# Designing a minibinder for a Cof-like hydrolase

The target is a Cof-like hydrolase from Eubacteriales, possibly a single domain of it.

Target sequence: MDIKCIALDLDRTTLNAQGKLSKANEEAIRKAVAKGIHVCIASGRAFDTLPQDVVSIPGIEYAITSNGAAVYRIQDKQCLRSYVLTEQSVKKILELTKDFPVTYEGFIRGTAYAAKEYIEDPVKFGATEHAVAYVQSTRHLQDDIVSFLKQHDDELDSMDIVVKDEAQKQKVIEVLKAEVEDIYITSSISQLVEISYKDAGKRSGVKFITEYLGLNPKQVAAFGDADNDIDMLEYAGCGIAMENASNGLLAVADVVTLHHDRDGVAYALKNILKCID

Starting binder sequence: MEEEDREEVEDILRRLREADEDDEEVQEEAASELIEIARRKLERRGVDNVDEEELAELVAMLVRFLKVNGNASVEKAMDTLDGIVDFIESQQ

Predicted complex (target, then binder):
Amino acid sequence: MDIKCIALDLDRTTLNAQGKLSKANEEAIRKAVAKGIHVCIASGRAFDTLPQDVVSIPGIEYAITSNGAAVYRIQDKQCLRSYVLTEQSVKKILELTKDFPVTYEGFIRGTAYAAKEYIEDPVKFGATEHAVAYVQSTRHLQDDIVSFLKQHDDELDSMDIVVKDEAQKQKVIEVLKAEVEDIYITSSISQLVEISYKDAGKRSGVKFITEYLGLNPKQVAAFGDADNDIDMLEYAGCGIAMENASNGLLAVADVVTLHHDRDGVAYALKNILKCID
Amino acid sequence: MEEEDREEVEDILRRLREADEDDEEVQEEAASELIEIARRKLERRGVDNVDEEELAELVAMLVRFLKVNGNASVEKAMDTLDGIVDFIESQQ
Repeated sequence: MDIKCIALDLDRTTLNAQGKLSKANEEAIRKAVAKGIHVCIASGRAFDTLPQDVVSIPGIEYAITSNGAAVYRIQDKQCLRSYVLTEQSVKKILELTKDFPVTYEGFIRGTAYAAKEYIEDPVKFGATEHAVAYVQSTRHLQDDIVSFLKQHDDELDSMDIVVKDEAQKQKVIEVLKAEVEDIYITSSISQLVEISYKDAGKRSGVKFITEYLGLNPKQVAAFGDADNDIDMLEYAGCGIAMENASNGLLAVADVVTLHHDRDGVAYALKNILKCID
Repeated sequence: MEEEDREEVEDILRRLREADEDDEEVQEEAASELIEIARRKLERRGVDNVDEEELAELVAMLVRFLKVNGNASVEKAMDTLDGIVDFIESQQ
């Protein structure tokens, strides 16, 4: 296998249980770069919310963000491709979900905005204790998130519906899939329904980068852990699931690597892809 | 010897595919057989001091993957097992 590009999911893949990049994974990524392999991030996170200890590594070139809605070149922060939700979709989403026990986030050109109540107490809304600092440090507070989203309904990279209760989450997903035509729905985090334009998805982001670089999908390896990674792993010539991956992702992957808290990315680069020493 | 290992892995895959998802006995048998294959590969490389607990953990990962992924080929299972062997050897 002649790998020329690797696409890296972050949370529960490249980052450890503390949300940090381990020395082993960093060293392996640097070695891959030294061998001329292109490295891109593929994340549900918005560009301005990406962890600095990953984006600061020399040679990580591209970030597929907001589950593929926006693709950036990291060096100069240029948006290379973007899909925005239509104003019709945003209006419909807000109308359809107004009577559910939910709140919202919105993302505009890589910047995250969230409801005041969610930022002030993320655990109350279903976030884990570990995510509190992330939410509080990366979101711009909005006193009236619904009015904000209506005001900006033609420029959203994506939006999240924050819903703690799993049964309500599934009802929201069902209603949106039935009633809103031009959207892509995924969930990489239990309390979030993540919504982008229909042509988004990590697959579309990786495909864009692959074509942008003049590469064949067979030259791409992709790493992931969750169902929002399925389309990306199926596209890549080598789809690598973490040991901690969902059964849905394991079912479509080409190979499995170690747990994200045991340097599974470094392990795979050395022992599976054999693209570093 | 590689042909024998391949035939054993092929048989393991077949049995895992035929078993119910909750059949722990088949998974335990698969793990034991894969560990034995890995031990023979390590012996052929002259590796004396194998971390048995680590080997068992890595093989358990492979068994779960093979159980869930109905499309895994014998070649990919062999490649993954060889990666485990390489990793265990490197721990010496």

Nothing here is measured in a lab: every structure and every mutation's effect is a computed prediction.

## 1. What does arginine do in place of Phe87?

The binder's Phe87, on helix 4, rests against the target's Tyr267. Arginine here is predicted to diminish binding. It still lies against Tyr267, but it brings a positive charge near the target's Arg262, and the binder's Arg64 loses a hydrogen bond. Repulsion and the missing aromatic ring probably both count. The starting design remains the parent sequence.

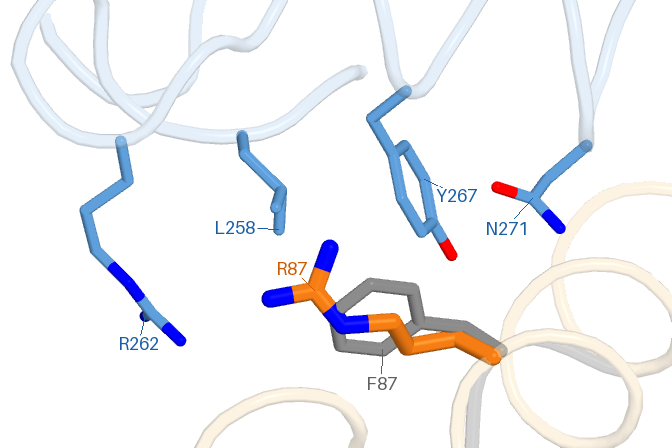
Arginine in place of Phe87 near Arg262 and Tyr267, with the old side chain gray, the new one orange and the target's residues blue. In every panel, a dashed line is a polar contact in that particular model; the discussion ignores those that don't recur across predictions.

## 2. How does lysine fare in place of Phe65?

On the binder's helix 3, Phe65 sits against the target's Ala253, Val255 and Val256. The calculation strongly disfavors lysine. It finds no reliable placement for the variant, so there are no new contacts to read. A charged side chain is probably a poor substitute for a ring on this nonpolar patch, where it would give up water without gaining a partner.

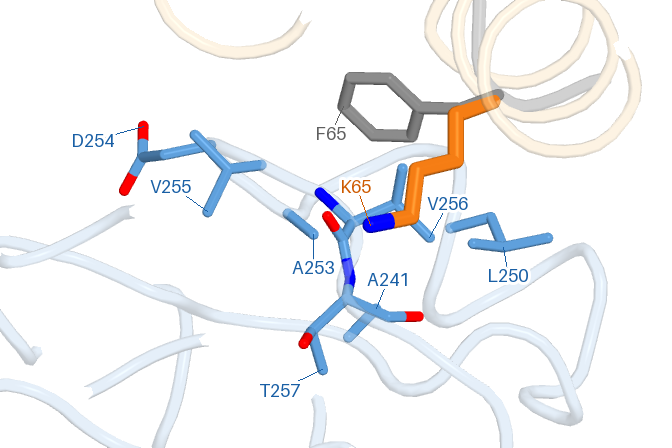
Lysine in place of Phe65, laid onto the earlier design's pose beside the target's Ala253, Val255 and Val256.

## 3. What happens with arginine in place of Lys76?

The binder's Lys76, on helix 4, touches Asp254 in a target loop. With arginine, the design is predicted to bind better. The new side chain keeps that contact and adds a salt bridge to Asp254, while the binder's Phe65 picks up the target's Leu250. The charge is the same, so the gain may come from arginine's longer reach and broad tip, which pairs well with a carboxylate. This variant becomes the parent sequence.

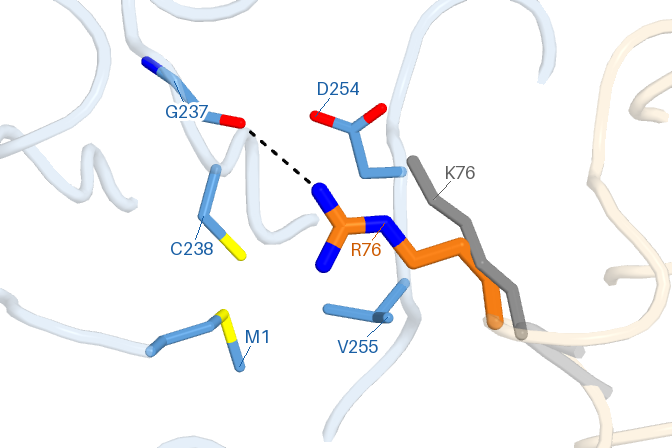
Arginine in place of Lys76, with the target's Gly237, Asp254 and Val255.

## 4. What is the effect of histidine in place of Glu57?

In the parent sequence, Glu57 on helix 3 only grazes the target's Arg262. Histidine leaves predicted binding about the same. It makes a hydrogen bond to the target's Glu243, while the salt bridges from the binder's Arg76 and Asp86 drop out. The gain and losses may cancel, or each may carry little weight. The mutation is not kept.

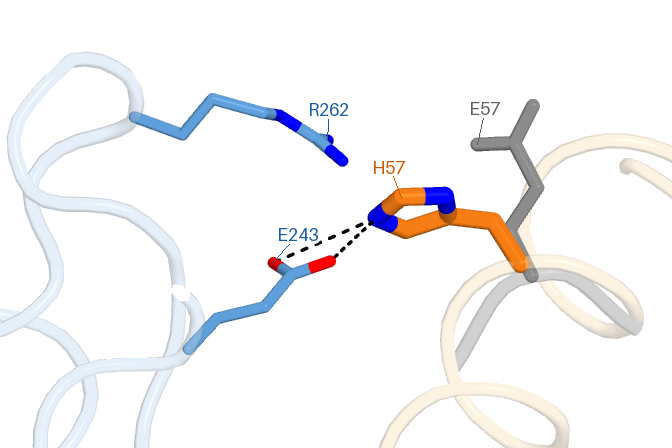
Histidine in place of Glu57, with the target's Glu243 and Arg262.

## 5. How does phenylalanine do in place of Leu58?

The binder's Leu58, on helix 3, lies against the target's Leu258. The predicted effect of phenylalanine is negative. The ring touches both Leu258 and Arg262 on the target, but the binder's Asp86 loses its salt bridge to the target's Lys274. Perhaps the bulkier side chain nudges the helices out of their preferred seating. Leucine stays.

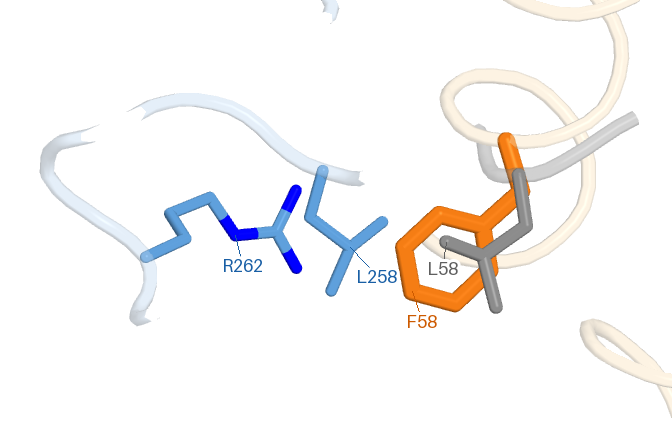
Phenylalanine in place of Leu58, beside the target's Leu258 and Arg262.

## 6. What comes of tyrosine in place of Arg76?

The binder's Arg76 leans on the target's Asp254 and forms a salt bridge with it. Tyrosine is disfavored by the calculation. It meets the target's Val255 and hydrogen bonds to the backbone of Val256, but the charge pair is gone. So are the hydrogen bonds from the backbone of the binder's Gly83 and Ile84 to the target's Tyr267. A neutral ring seems unable to replace the attraction to Asp254, and it may also shift helix 4.

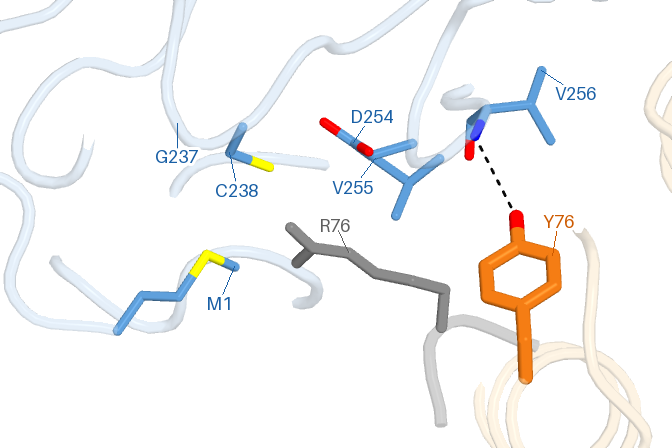
Tyrosine in place of Arg76, with the target's Asp254, Val255 and Val256.

## 7. What does leucine do in place of Gly83?

Gly83, on the binder's helix 4, has no side chain and hydrogen bonds through its backbone to the target's Tyr267. With leucine, the design is predicted to bind far worse. The hydrogen bond survives, and leucine reaches the target's Asn271 and Ile272. Over on helix 3, however, the binder's Met61 loses the target's Thr257 and Leu258, and Phe65 loses Ala253. Glycine probably lets the helix sit close, whereas leucine acts as a wedge, at a cost its new contacts cannot repay.

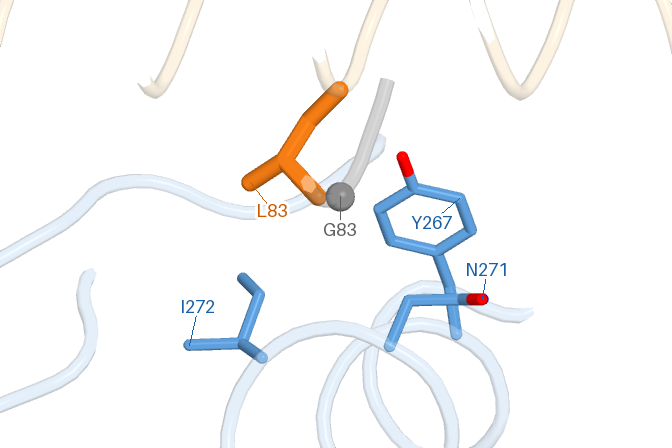
Leucine in place of Gly83, with the target's Tyr267, Asn271 and Ile272.

## 8. How does asparagine fare in place of Val68?

The binder's Val68, on helix 3, nestles against Asn247, Leu250 and Ala251 of a target helix. Asparagine is predicted to diminish binding. It holds on to Asn247 alone, and the binder's Phe65 also slips away from Leu250. The two side chains are similar in size, so the likely problem is a polar amide facing nonpolar leucine and alanine.

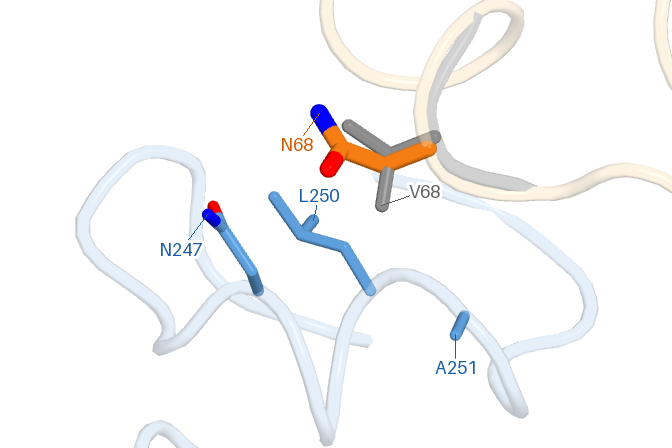
Asparagine in place of Val68, facing the target's Asn247, Leu250 and Ala251.

## 9. What happens with methionine in place of Phe87?

The parent sequence still has Phe87 against the target's Tyr267. The predicted effect of methionine is strongly negative. It keeps Tyr267 and adds the target's Leu258, so the contacts do not explain the drop. Since both a charged and a nonpolar flexible chain do worse here, the position may depend on the flat, rigid shape of the ring.

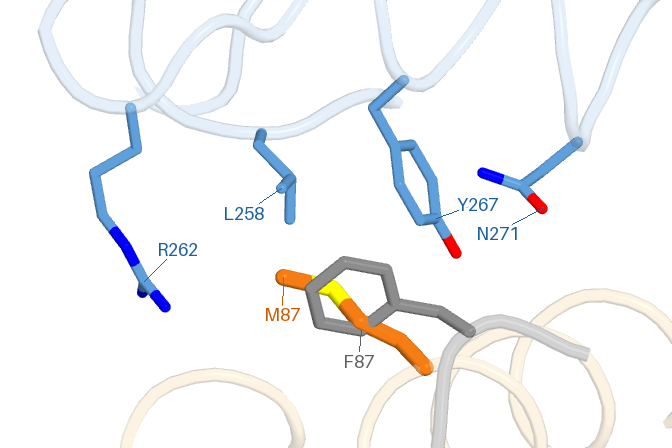
Methionine in place of Phe87, near the target's Leu258 and Tyr267.

## 10. What is the effect of glutamate in place of Arg76?

This mutation reverses the charge of the binder residue that pairs with the target's Asp254. The calculation heavily disfavors it. Glutamate puts one negative charge beside another, presumably turning attraction into repulsion. The series at this position fits that reading: arginine leads, neutral tyrosine costs something, and glutamate costs much more.

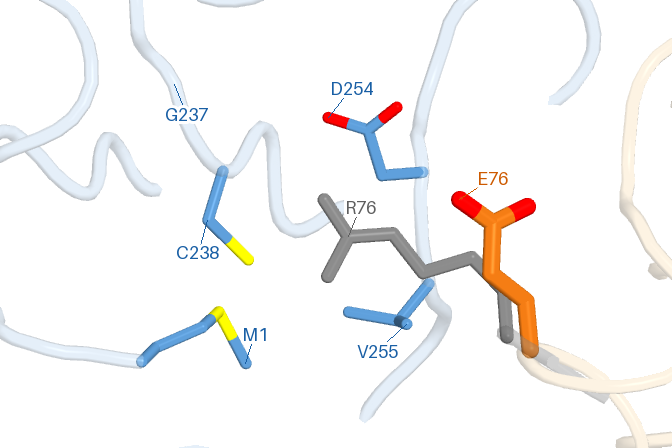
Glutamate in place of Arg76, near the target's Asp254 and Val255.

## 11. How does methionine do in place of Asp79?

Asp79, on the binder's helix 4, has no consistent contact with the target. Methionine is predicted to boost binding. It reaches the target's Met1 and Ile272, and the existing contacts hold. A long, flexible, nonpolar side chain apparently covers a hydrophobic patch that the short, charged aspartate leaves unused. This variant, which also carries Arg76, becomes the parent sequence.

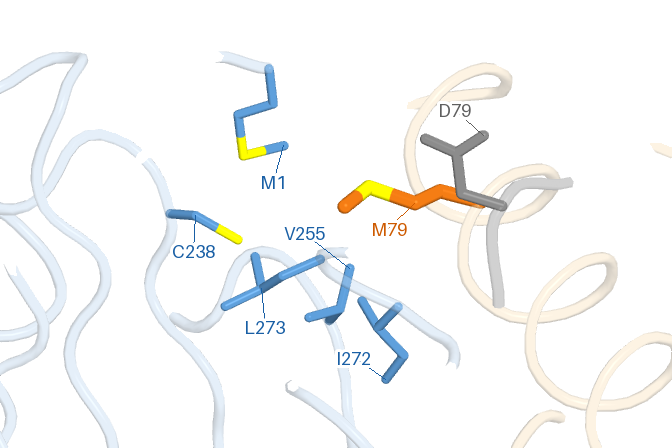
Methionine in place of Asp79, with the target's Met1 and Ile272.

## 12. What comes of arginine in place of Met61?

From helix 3, the binder's Met61 stretches across the target's Glu243, Val256, Thr257 and Leu258. With arginine, the design is predicted to bind much worse. Arginine forms a salt bridge with Glu243 but abandons the other residues. The binder's Arg64 also loses its hydrogen bond, and Val68 parts from the target's Asn247. The new charge pair seems a poor trade for methionine's broad, largely nonpolar packing.

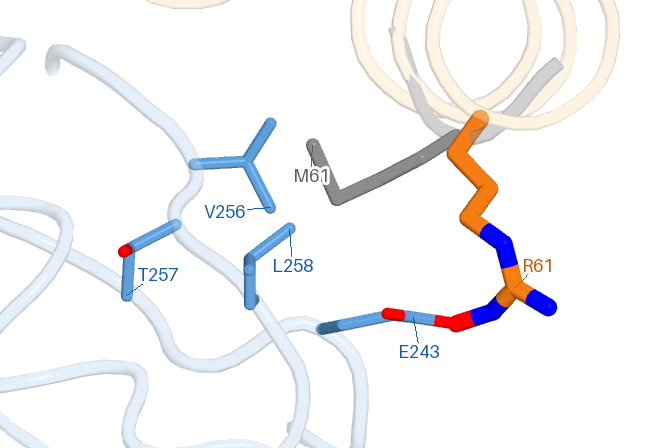
Arginine in place of Met61, with the target's Glu243, Val256, Thr257 and Leu258.

## 13. What does methionine do in place of Arg64?

The binder's Arg64, on helix 3, donates a hydrogen bond to the backbone of the target's Glu243. With methionine, the calculation shows no real change. The hydrogen bond gives way to contact with the target's Leu250. This could be an even exchange, or neither contact may matter much. The parent sequence keeps arginine.

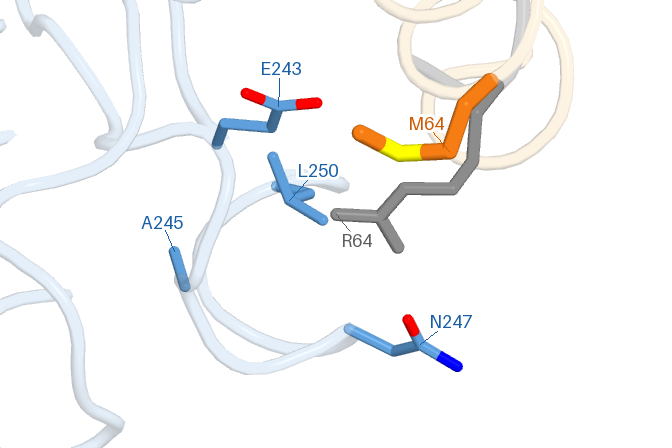
Methionine in place of Arg64, near the target's Glu243 and Leu250.

## 14. How does alanine fare in place of Arg64?

This variant trims the binder's side chain that bonds to the target's Glu243 backbone down to a methyl group. The predicted effect is neutral. Alanine makes no lasting contact with the target, yet it matches arginine, as methionine does. That suggests position 64 contributes little, whichever contact it makes. The mutation is not carried forward.

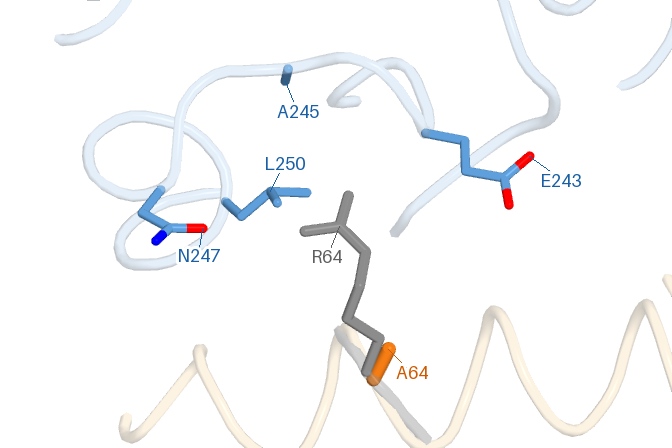
Alanine in place of Arg64, with the target's Glu243, Asn247 and Leu250.

## 15. What happens with lysine in place of Glu57?

The binder's Glu57 is only in marginal contact with the target's Arg262. Reversing its charge is neither favored nor disfavored by the calculation. Lysine finds no stable partner on the target. With glutamate, histidine and lysine all faring alike, this position probably lies at the rim, where a side chain can turn toward water. Glutamate stays.

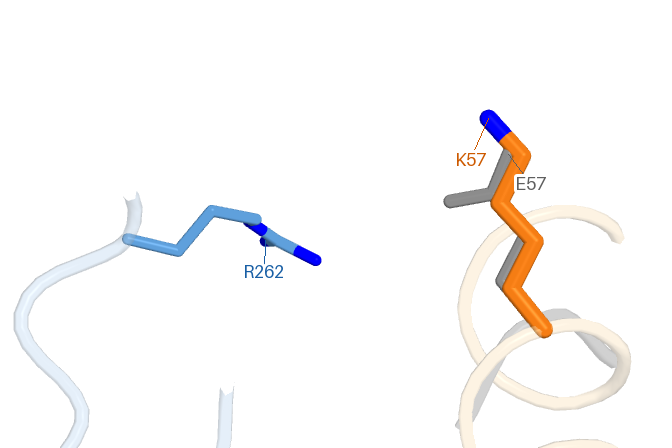
Lysine in place of Glu57, with the target's Arg262.

## 16. What is the effect of tryptophan in place of Leu58?

In the current parent sequence, Leu58 just brushes the target's Leu258 and Arg262. Tryptophan is predicted to diminish binding sharply. It presses against Leu258, while the binder's Glu54 loses its salt bridge to Arg262. The penalty grows with size from phenylalanine to tryptophan, which suggests that space is limited here even though leucine's own contact is light.

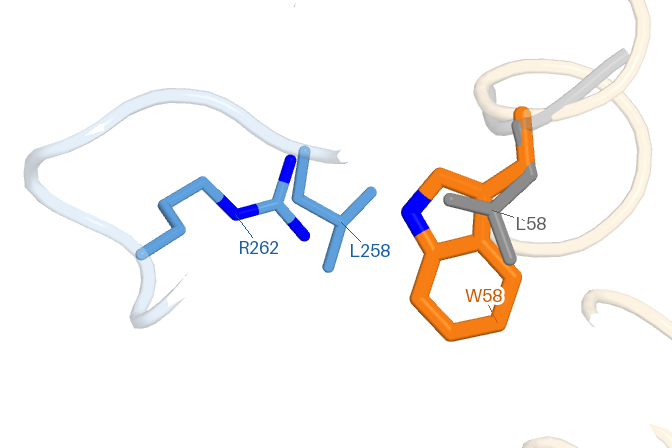
Tryptophan in place of Leu58, beside the target's Leu258 and Arg262.

## Which design comes out ahead?

The best design is variant 11, with arginine in place of Lys76 and methionine in place of Asp79. It is predicted to bind far better than the starting design, and its interface is modelled with confidence.

Final binder sequence: MEEEDREEVEDILRRLREADEDDEEVQEEAASELIEIARRKLERRGVDNVDEEELAELVAMLVRFLKVNGNASVERAMMTLDGIVDFIESQQ

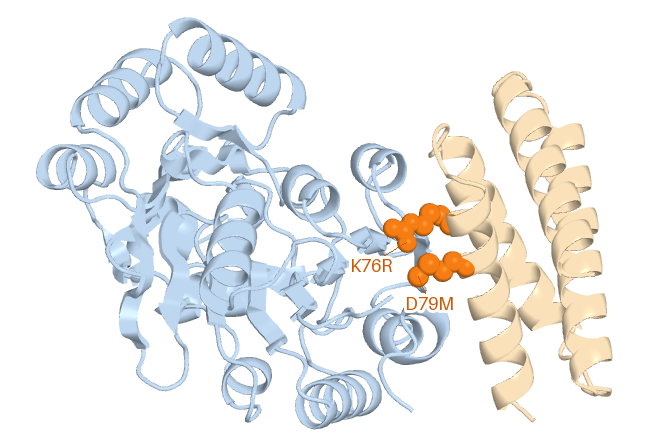
The final complex, with the target pale blue, the binder pale orange and the side chains that differ from the start as orange spheres.

## What does this target want from a binder?

On the binder's helix 3, the predictions favor nonpolar side chains that fit the target closely: Met61 across Val256 to Leu258, Phe65 on Leu250 and Ala253 to Val256, and Val68 against Leu250 and Ala251. On helix 4, they favor arginine at 76 to pair with the target's Asp254, methionine at 79 to cover Met1 and Ile272, and glycine at 83 and phenylalanine at 87 next to Tyr267.

The modelled interface also has salt bridges from the binder's Glu54 and Asp86 to the target's Arg262 and Lys274, and hydrogen bonds from the binder's Asn69 and Ile84, though none of these residues is varied. Binder positions 57 and 64 tolerate the substitutions tried.

The predictions argue against charged or polar side chains at binder positions 61, 65 and 68, extra bulk at 58 or 83, losing the positive charge at 76, and a flexible chain at 87. They favor new contacts that leave the existing packing intact, as Arg76 and Met79 do.